The target is a DUF6894 domain-containing protein from an unclassified Tardiphaga.

Target sequence: MPLFYFHLVAARATVLDEDGIRLADREKALAYARDLMDELARSVKTTGSVIVVENDDDGEMFEVPPLGPSH

Starting antibody Fv, with each chain numbered sequentially: VH: EVQLVESGGGLVQPGGSLRLSCEASEINIGLSLMNWVRQAPGKGLEWVSIILSPTLINYADSVKGRFTISRDNSKNTMYLQMNSLRAEDTAVYYCARTIMRNGKTFWGQGTLVTVSS VL: QSVLTQPPSVSAAPGQKVTISCSGSSSNSGGYRISWYQQLPGTAPKLLIYDNNKRPSGIPDRFSGSKSGTSATLGITGLQTGDEADYYCGTGDFNNLRLVFGGGTKLTVL

Modelled complex:
């Protein structure tokens, strides 16, 4: 199964994922990233931040934008 | 084999504009962390701009407000729009792809921009 | 943020070993991974080393990299006249969404 990294990225603050997680495909990685972003929105203010998912196989990345406001 | 091919360089007068292109093969440019890096004659490497997404873009201070990085995923091409050019912008401009996790970087062959009266 | 400092030049005879240093700012606990690039005269930079010490396919093992604390080192053994080039260290400073390069080191093979 591919290894995916989940980086938290903003213009002035980036946290690289050092470990990654093995998931079946891009669809599963996207779902995981959305759950992670939802969890971060509940516990820490993440203004302007996104999750960037990187596939270790080829270095391909895609941005997962923050979810819309929730309350 | 990954290839990055720059084009659009040339001679331009100070105050002029020029658009550079970087066409990629064997990678999807819309899924890649892409950079412009320049090198003035006899000088070292200078980072110019980076694009991760349409909303995550950064520029070197020396070019902010004058240069705009963009990409057209349907053509697998990245651009650098350079306005208000100065003599100091004279350089070979390289397109570069960087793997975010480990910093591995792939380089194009460069395109020369000369800003002179 | 990070400044990468390299000696402006180094030299050694064919067959010998040389090292090129790259010193960064001290207190980055995070993800600075050093890469090394070779630039032969009139050519584009070429990746020699990434992730501090890894060689991409096609780079011979006489090129090596290491990193200890704030300092990184490119080692070249069995020097050949074809190794005469400029060498740059670089890193992804992604806390500031940019790349940073050292000033370059000119290697002369006597």
């Amino acid at each position: 199964m591919p290894l995916f990294y989940f980086h938290l990225v903003a213009a002035r603050a980036t946290v690289l994922d050092e470990d990654g997680i093995r998931l079946a495909d891009r669809e599963k990685a996207l779902a995981y990233a959305r759950d992670l972003m939802d969890e971060l929105a509940r516990s820490v203010k993440t203004t302007g931040s996104v999750i960037v998912v990187e596939n270790d196989d080829d270095g391909e990345m895609f941005e997962v934008p923050p979810l819309g406001p929730s309350h | 084999e990954v290839q990055l091919v720059e084009s659009g360089g040339g001679l331009v007068q100070p105050g002029g504009s020029l658009r550079l292109s970087c066409e990629a093969s064997e990678i999807n440019i819309g899924l890649s962390l892409m950079n412009w890096v320049r090198q003035a004659p006899g000088k070292g490497l200078e980072w110019v701009s980076i694009i991760l997404s349409p909303t995550l873009i950064n520029y070197a201070d020396s070019v902010k407000g004058r240069f705009t990085i963009s990409r057209d995923n349907s053509k697998n091409t990245m651009y650098l729009q350079m306005n208000s050019l100065r003599a100091e912008d004279t350089a070979v401009y390289y397109c570069a792809r960087t793997i975010m996790r480990n910093g591995k970087t792939f380089w194009g062959q460069g395109t020369l921009v000369t800003v002179s009266s | 943020q990070s400044v990468l400092t390299q000696p402006p030049s180094v030299s050694a005879a064919p067959g010998q070993k040389v090292t090129i240093s790259c010193s960064g700012s001290s207190s980055n606990s995070g993800g600075y991974r050093i890469s090394w690039y070779q630039q032969l005269p009139g050519t584009a930079p070429k990746l020699l080393i990434y992730d501090n010490n890894k060689r991409p396919s096609g780079i011979p093992d006489r090129f090596s990299g290491s990193k200890s604390g704030t300092s990184a080192t490119l080692g070249i053994t069995g020097l050949q006249t074809g190794d005469e080039a400029d060498y740059y260290c670089g890193t992804g400073d992604f806390n500031n969404l940019r790349l940073v390069f050292g000033g370059g080191t000119k290697l002369t093979v006597l």

Nothing here is measured in an assay: the structures and all effects on binding are a model's predictions.

Q: Heavy-chain S32, in CDR-H1, only grazes target M61. What does S32G do?

A: The mutant ranks worse than the starting design, so serine stays. Glycine brushes target G59 and M61, and CDR-H3 adds contacts, but heavy-chain L52 loses its packing against target V52. A more flexible backbone may let the loops settle differently.

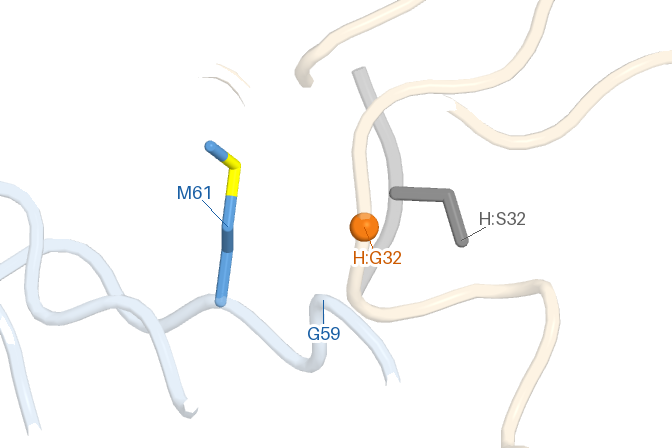
Heavy-chain S32G near target G59 and M61, with the old side chain gray, the new one orange and target residues blue. These views use one predicted model apiece and draw its polar contacts as dashes; only those that persist from model to model count as bonds in the text.

Q: Heavy-chain L33 rests against target M61. How does L33F fare?

A: Computed binding goes down. Phenylalanine still meets M61, but heavy-chain R101 loses its hydrogen bond to the backbone of target E18. The larger ring may nudge CDR-H3 out of position.

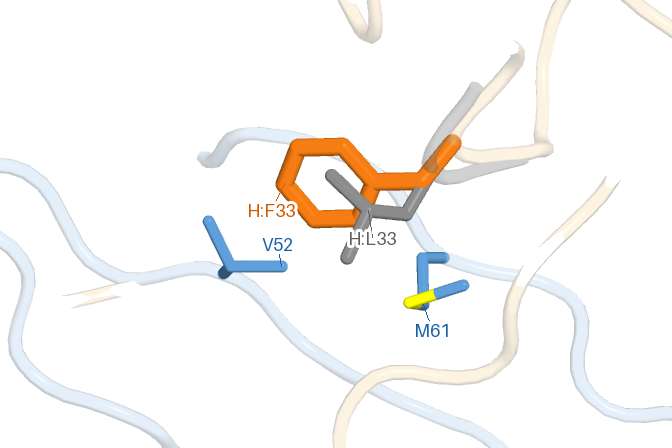
Heavy-chain L33F beside target V52 and M61.

Q: Heavy-chain N102, in CDR-H3, has no lasting contact with the target. What comes of N102R?

A: It brings a predicted gain and becomes the running best. Arginine forms a salt bridge with target D56 and a hydrogen bond to target Y5, while heavy-chain M100 adds a backbone hydrogen bond to target E54. A long, positive side chain probably reaches an acidic patch that asparagine cannot.

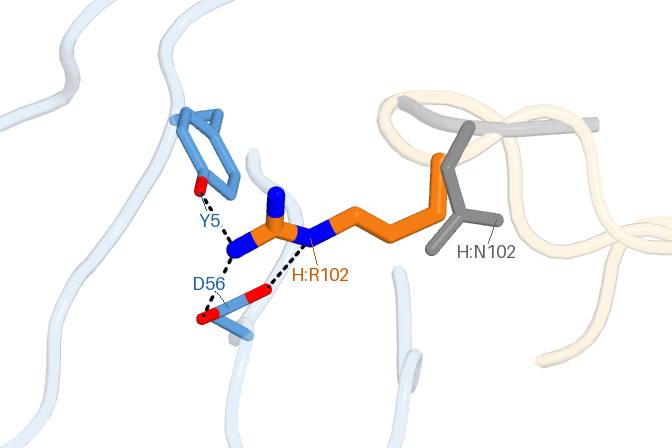
Heavy-chain N102R with target Y5 and D56.

Q: In CDR-H2, heavy-chain L52 lies against target V52 and M61. What happens with L52N?

A: The predicted loss is large, and leucine stays. Asparagine only skims target V52, M61 and E63. A polar amide is likely a poor cover for the hydrophobic valine and methionine.

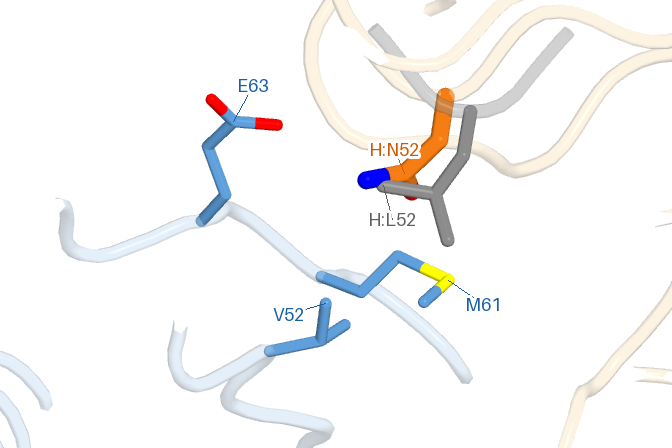
Heavy-chain L52N with target V52, M61 and E63.

Q: Heavy-chain R101 touches target Y5, H7 and E18, hydrogen-bonds to the E18 backbone, and bonds to target E54 through its own backbone. How does R101K compare?

A: It ranks about level with the running best, which keeps arginine. Lysine preserves those contacts, adding a salt bridge with E18 and a hydrogen bond to the backbone of target D17. Either positive group seems to suit the site.

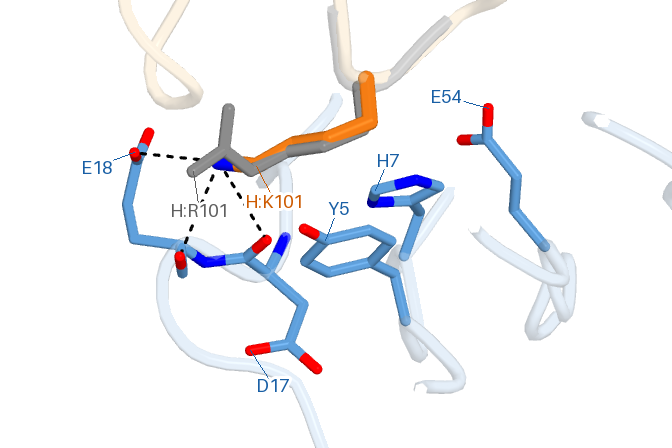
Heavy-chain R101K among target Y5, H7, D17, E18 and E54.

Q: Light-chain Y32, in CDR-L1, does not consistently reach the target. What is the effect of Y32L?

A: Computed binding hardly moves, and tyrosine stays. Leucine finds no regular partner either, which probably explains the indifference. Heavy-chain T55 loses a hydrogen bond to target E63 at no evident cost.

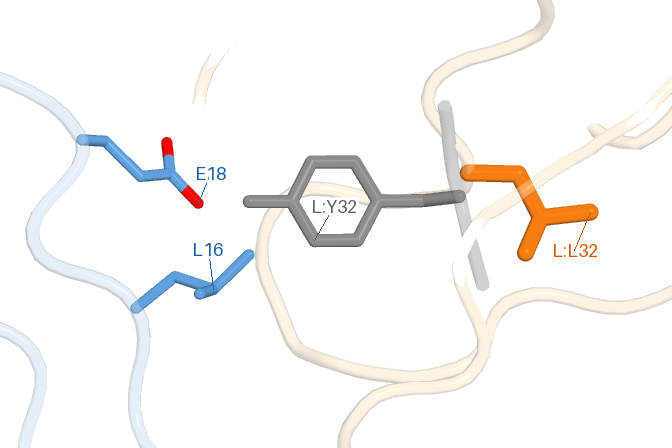
Light-chain Y32L, shown with target L16 and E18.

Q: Light-chain F94, in CDR-L3, covers target T14 and L16, and its backbone hydrogen-bonds to T14. What does F94L do?

A: This mutant ranks far worse. Leucine gives up T14 and sits against target H7, L16 and M61. Heavy-chain M100 loses its packing with H7 and L16, as does heavy-chain R101 with target E18. The ring may be what holds this loop at T14, leaving room for CDR-H3.

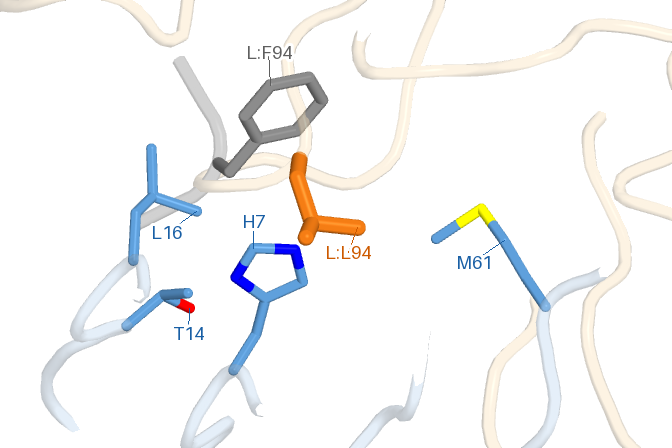
Light-chain F94L with target H7, T14, L16 and M61.

Q: Heavy-chain L31 leans on target E60 and shares a backbone-to-backbone hydrogen bond with target M61. What follows from L31M?

A: Predicted affinity is about the same, so leucine remains. Methionine keeps the backbone bond and touches both E60 and M61, while heavy-chain T55 loses its bond to target E63. A flexible side chain of similar size appears to do the same job.

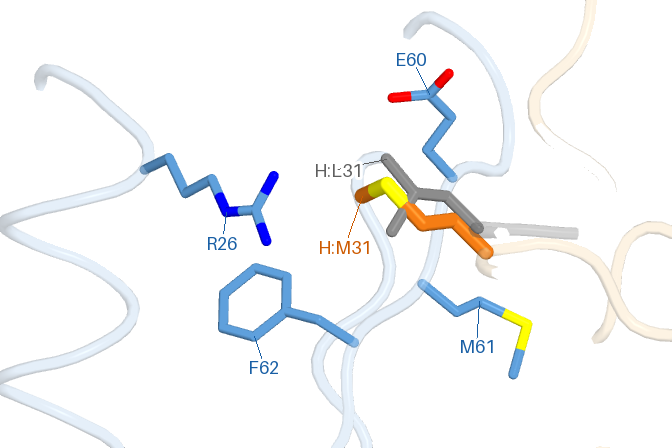
Heavy-chain L31M near target R26, E60, M61 and F62.

Q: What about heavy-chain L31W, at the same contact with target E60 and M61?

A: The substitution is expected to reduce affinity. Tryptophan retains the backbone bond and meets target E60 and F62, but heavy-chain R101 stops packing against target E18, and heavy-chain R102 loses its bond to target Y5. The bulk may shift how the antibody sits.

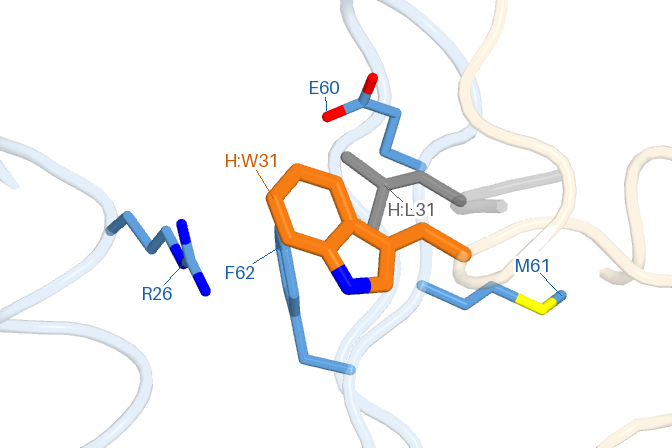
Heavy-chain L31W near target R26, E60, M61 and F62.

Q: And heavy-chain L31V, which shortens the side chain lying on target E60?

A: It ranks worse, and leucine is kept. Valine contacts target E60 and M61 with the backbone bond intact, yet heavy-chain R102 again loses its bond to target Y5. The local contacts do not explain the loss, though the site may prefer the intermediate size of leucine or methionine.

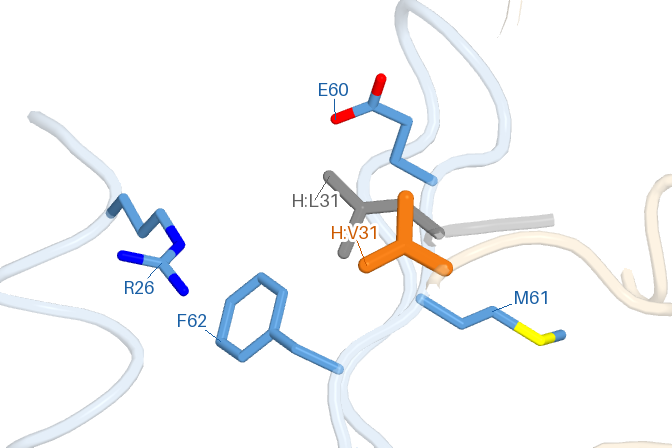
Heavy-chain L31V near target R26, E60, M61 and F62.

Q: Heavy-chain R101 sits among target Y5, H7 and E18, with hydrogen bonds to target E18 and E54. How does R101F fare?

A: Computed binding goes down sharply. The model cannot place this mutant reliably, so its contacts are unknown. Since lysine is tolerated, the likely cause is the removal of a positive, hydrogen-bonding tip beside E18.

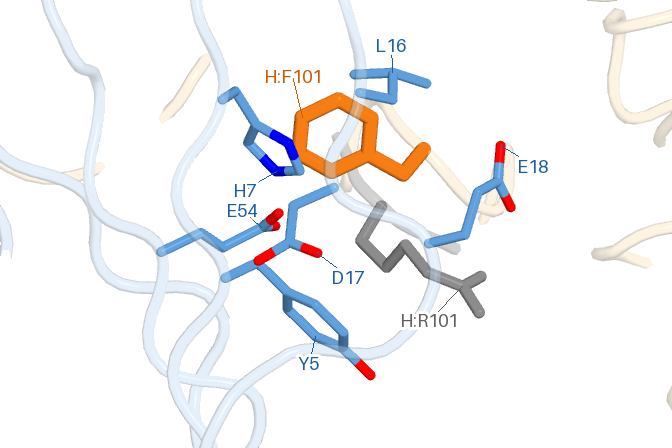
Heavy-chain R101F laid onto the earlier design's pose, with target Y5, H7, L16, D17, E18 and E54.

Q: Light-chain N95 hydrogen-bonds to the backbone of target T14. What does N95Y bring?

A: The result is a predicted loss. Tyrosine rests on target A13 without the T14 bond, and heavy-chain T55 loses its bond to target E63. Contact from a ring apparently cannot replace the small amide's hydrogen bond.

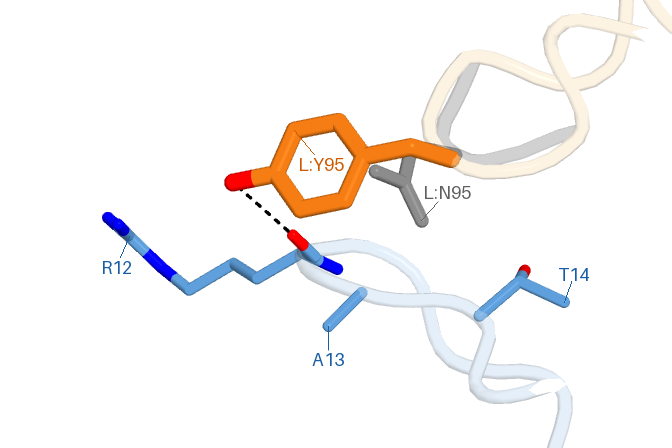
Light-chain N95Y beside target R12, A13 and T14.

Q: Light-chain F94 lies across target T14 and L16, its backbone bonded to T14. What happens with F94W?

A: Computed binding goes up, and the substitution joins heavy-chain N102R in the running best. Tryptophan has the same partners and the same backbone bond, so no new contact explains the gain. Its broader ring may cover the patch more fully, which would fit leucine's poor showing.

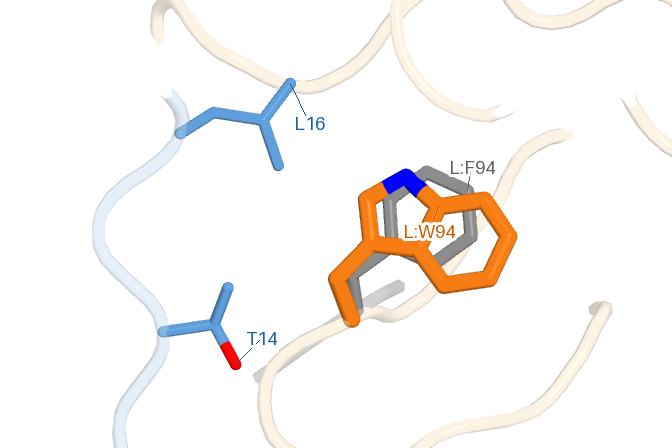
Light-chain F94W with target T14 and L16.

Q: Heavy-chain R102 makes a salt bridge with target D56. How does R102Q compare?

A: It ranks worse than the running best. Glutamine holds no persistent contact, and heavy-chain R101 loses its packing against target E18. Like the original asparagine, it is a neutral amide, suggesting that polarity without charge is insufficient.

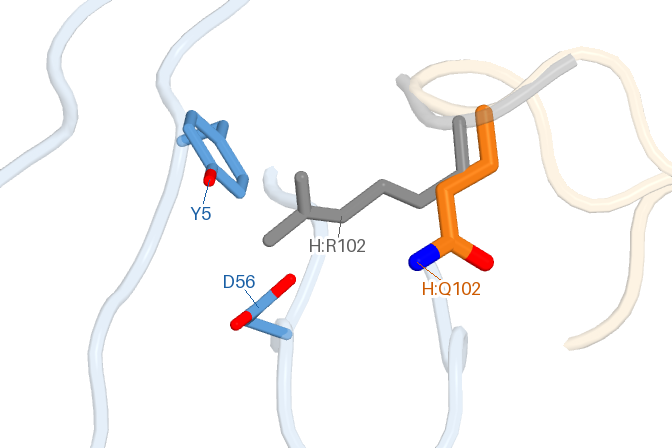
Heavy-chain R102Q with target Y5 and D56.

Q: What if heavy-chain R102P replaces that same partner of target D56?

A: This is expected to reduce affinity, so arginine stays. Proline merely brushes target E54, while heavy-chain R101 trades its packing with target E18 for packing with target H7 and a hydrogen bond to target Y5. The missing salt bridge is again the likely cause.

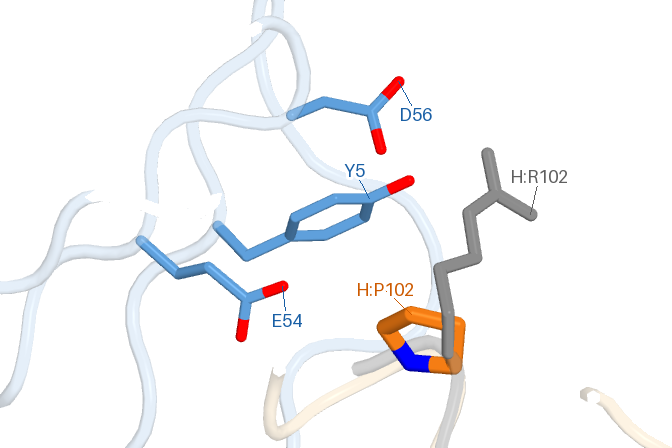
Heavy-chain R102P with target Y5, E54 and D56.

Q: Heavy-chain I99, in CDR-H3, sits against target G59. What does I99Q do?

A: It is expected to enhance affinity and is carried into the running best. Glutamine still meets G59. Packing appears between heavy-chain L33 and target M61, heavy-chain R97 and target G59, and heavy-chain R102 and target D56, though light-chain W94 loses target L16. A polar side chain may suit this acidic stretch better and let its neighbours settle closer.

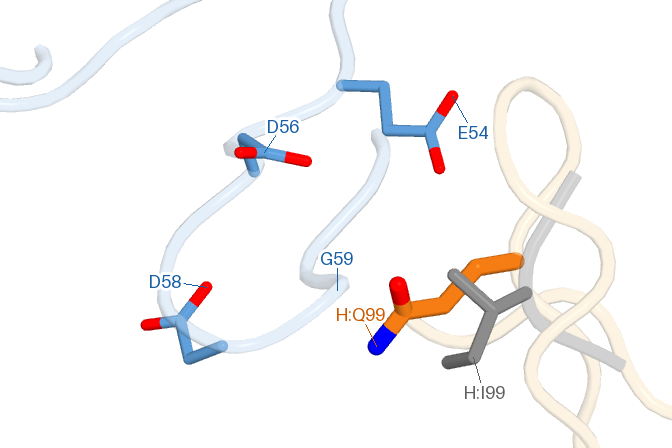
Heavy-chain I99Q near target E54, D56, D58 and G59.

Q: Heavy-chain R101 now touches target Y5 and E18, with hydrogen bonds to target E18 and E54. How does R101K fare in this setting?

A: Predicted affinity is again essentially unchanged, and arginine remains. Lysine adds contact with target H7, a bond to the target D17 backbone and a salt bridge with E18, while light-chain W94 regains target L16. The shared positive charge seems to matter more than these additions.

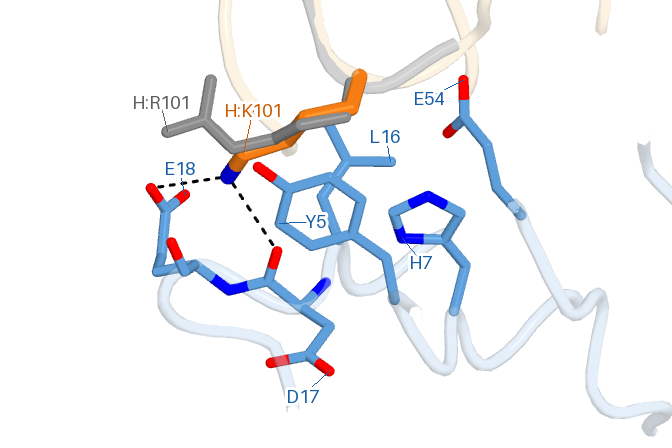
Heavy-chain R101K among target Y5, H7, L16, D17, E18 and E54.

Q: Heavy-chain T98 makes only glancing contact with target M61. What comes of T98V?

A: The mutant ranks about the same and is not adopted. Valine also just grazes M61, and light-chain W94 regains target L16. Similarly shaped side chains probably differ little at so marginal a contact.

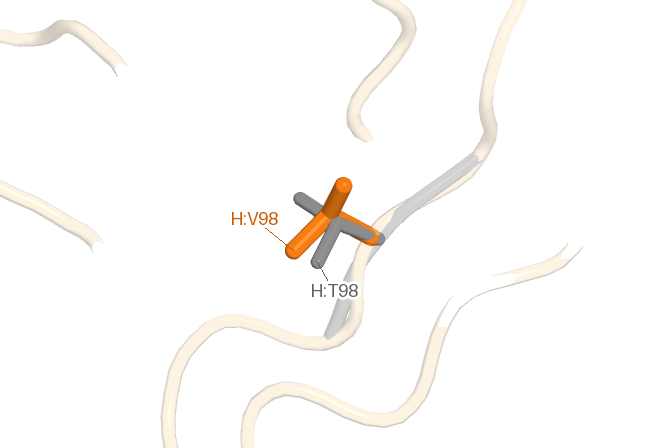
Heavy-chain T98V, with no target residue close enough to draw.

The overall best combines heavy-chain I99Q/N102R with light-chain F94W. It ranks far better than the start, and its interface is predicted with confidence.

Final sequence: VH: EVQLVESGGGLVQPGGSLRLSCEASEINIGLSLMNWVRQAPGKGLEWVSIILSPTLINYADSVKGRFTISRDNSKNTMYLQMNSLRAEDTAVYYCARTQMRRGKTFWGQGTLVTVSS VL: QSVLTQPPSVSAAPGQKVTISCSGSSSNSGGYRISWYQQLPGTAPKLLIYDNNKRPSGIPDRFSGSKSGTSATLGITGLQTGDEADYYCGTGDWNNLRLVFGGGTKLTVL

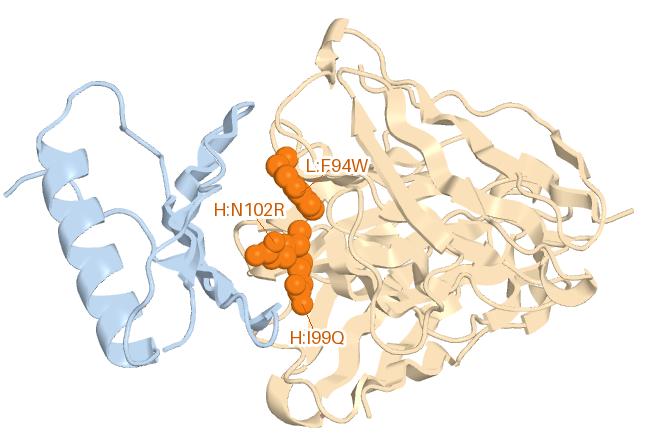
The final complex, with the target pale blue, the binder pale orange and side chains that differ from the start as orange spheres.

Against this target, the predictions favor a positive CDR-H3: arginine or lysine at heavy-chain 101 beside target E18, and arginine at heavy-chain 102 for target D56. Glutamine is preferred to isoleucine at heavy-chain 99. They also favor hydrophobic cover, with heavy-chain L52 on target V52 and M61, and an aromatic residue, preferably tryptophan, at light-chain 94 over target T14. Heavy-chain M100, never varied, spans target H7, L16 and M61 in the model. Hydrogen bonds to the target's backbone come from light-chain N95 and from the backbone of heavy-chain 31, where leucine or methionine fits.

The largest predicted losses come from phenylalanine at heavy-chain 101, asparagine at heavy-chain 52 and leucine at light-chain 94. The predictions also disfavor the neutral residues tried at heavy-chain 102, valine or tryptophan at heavy-chain 31, glycine at heavy-chain 32, and added rings at heavy-chain 33 or light-chain 95.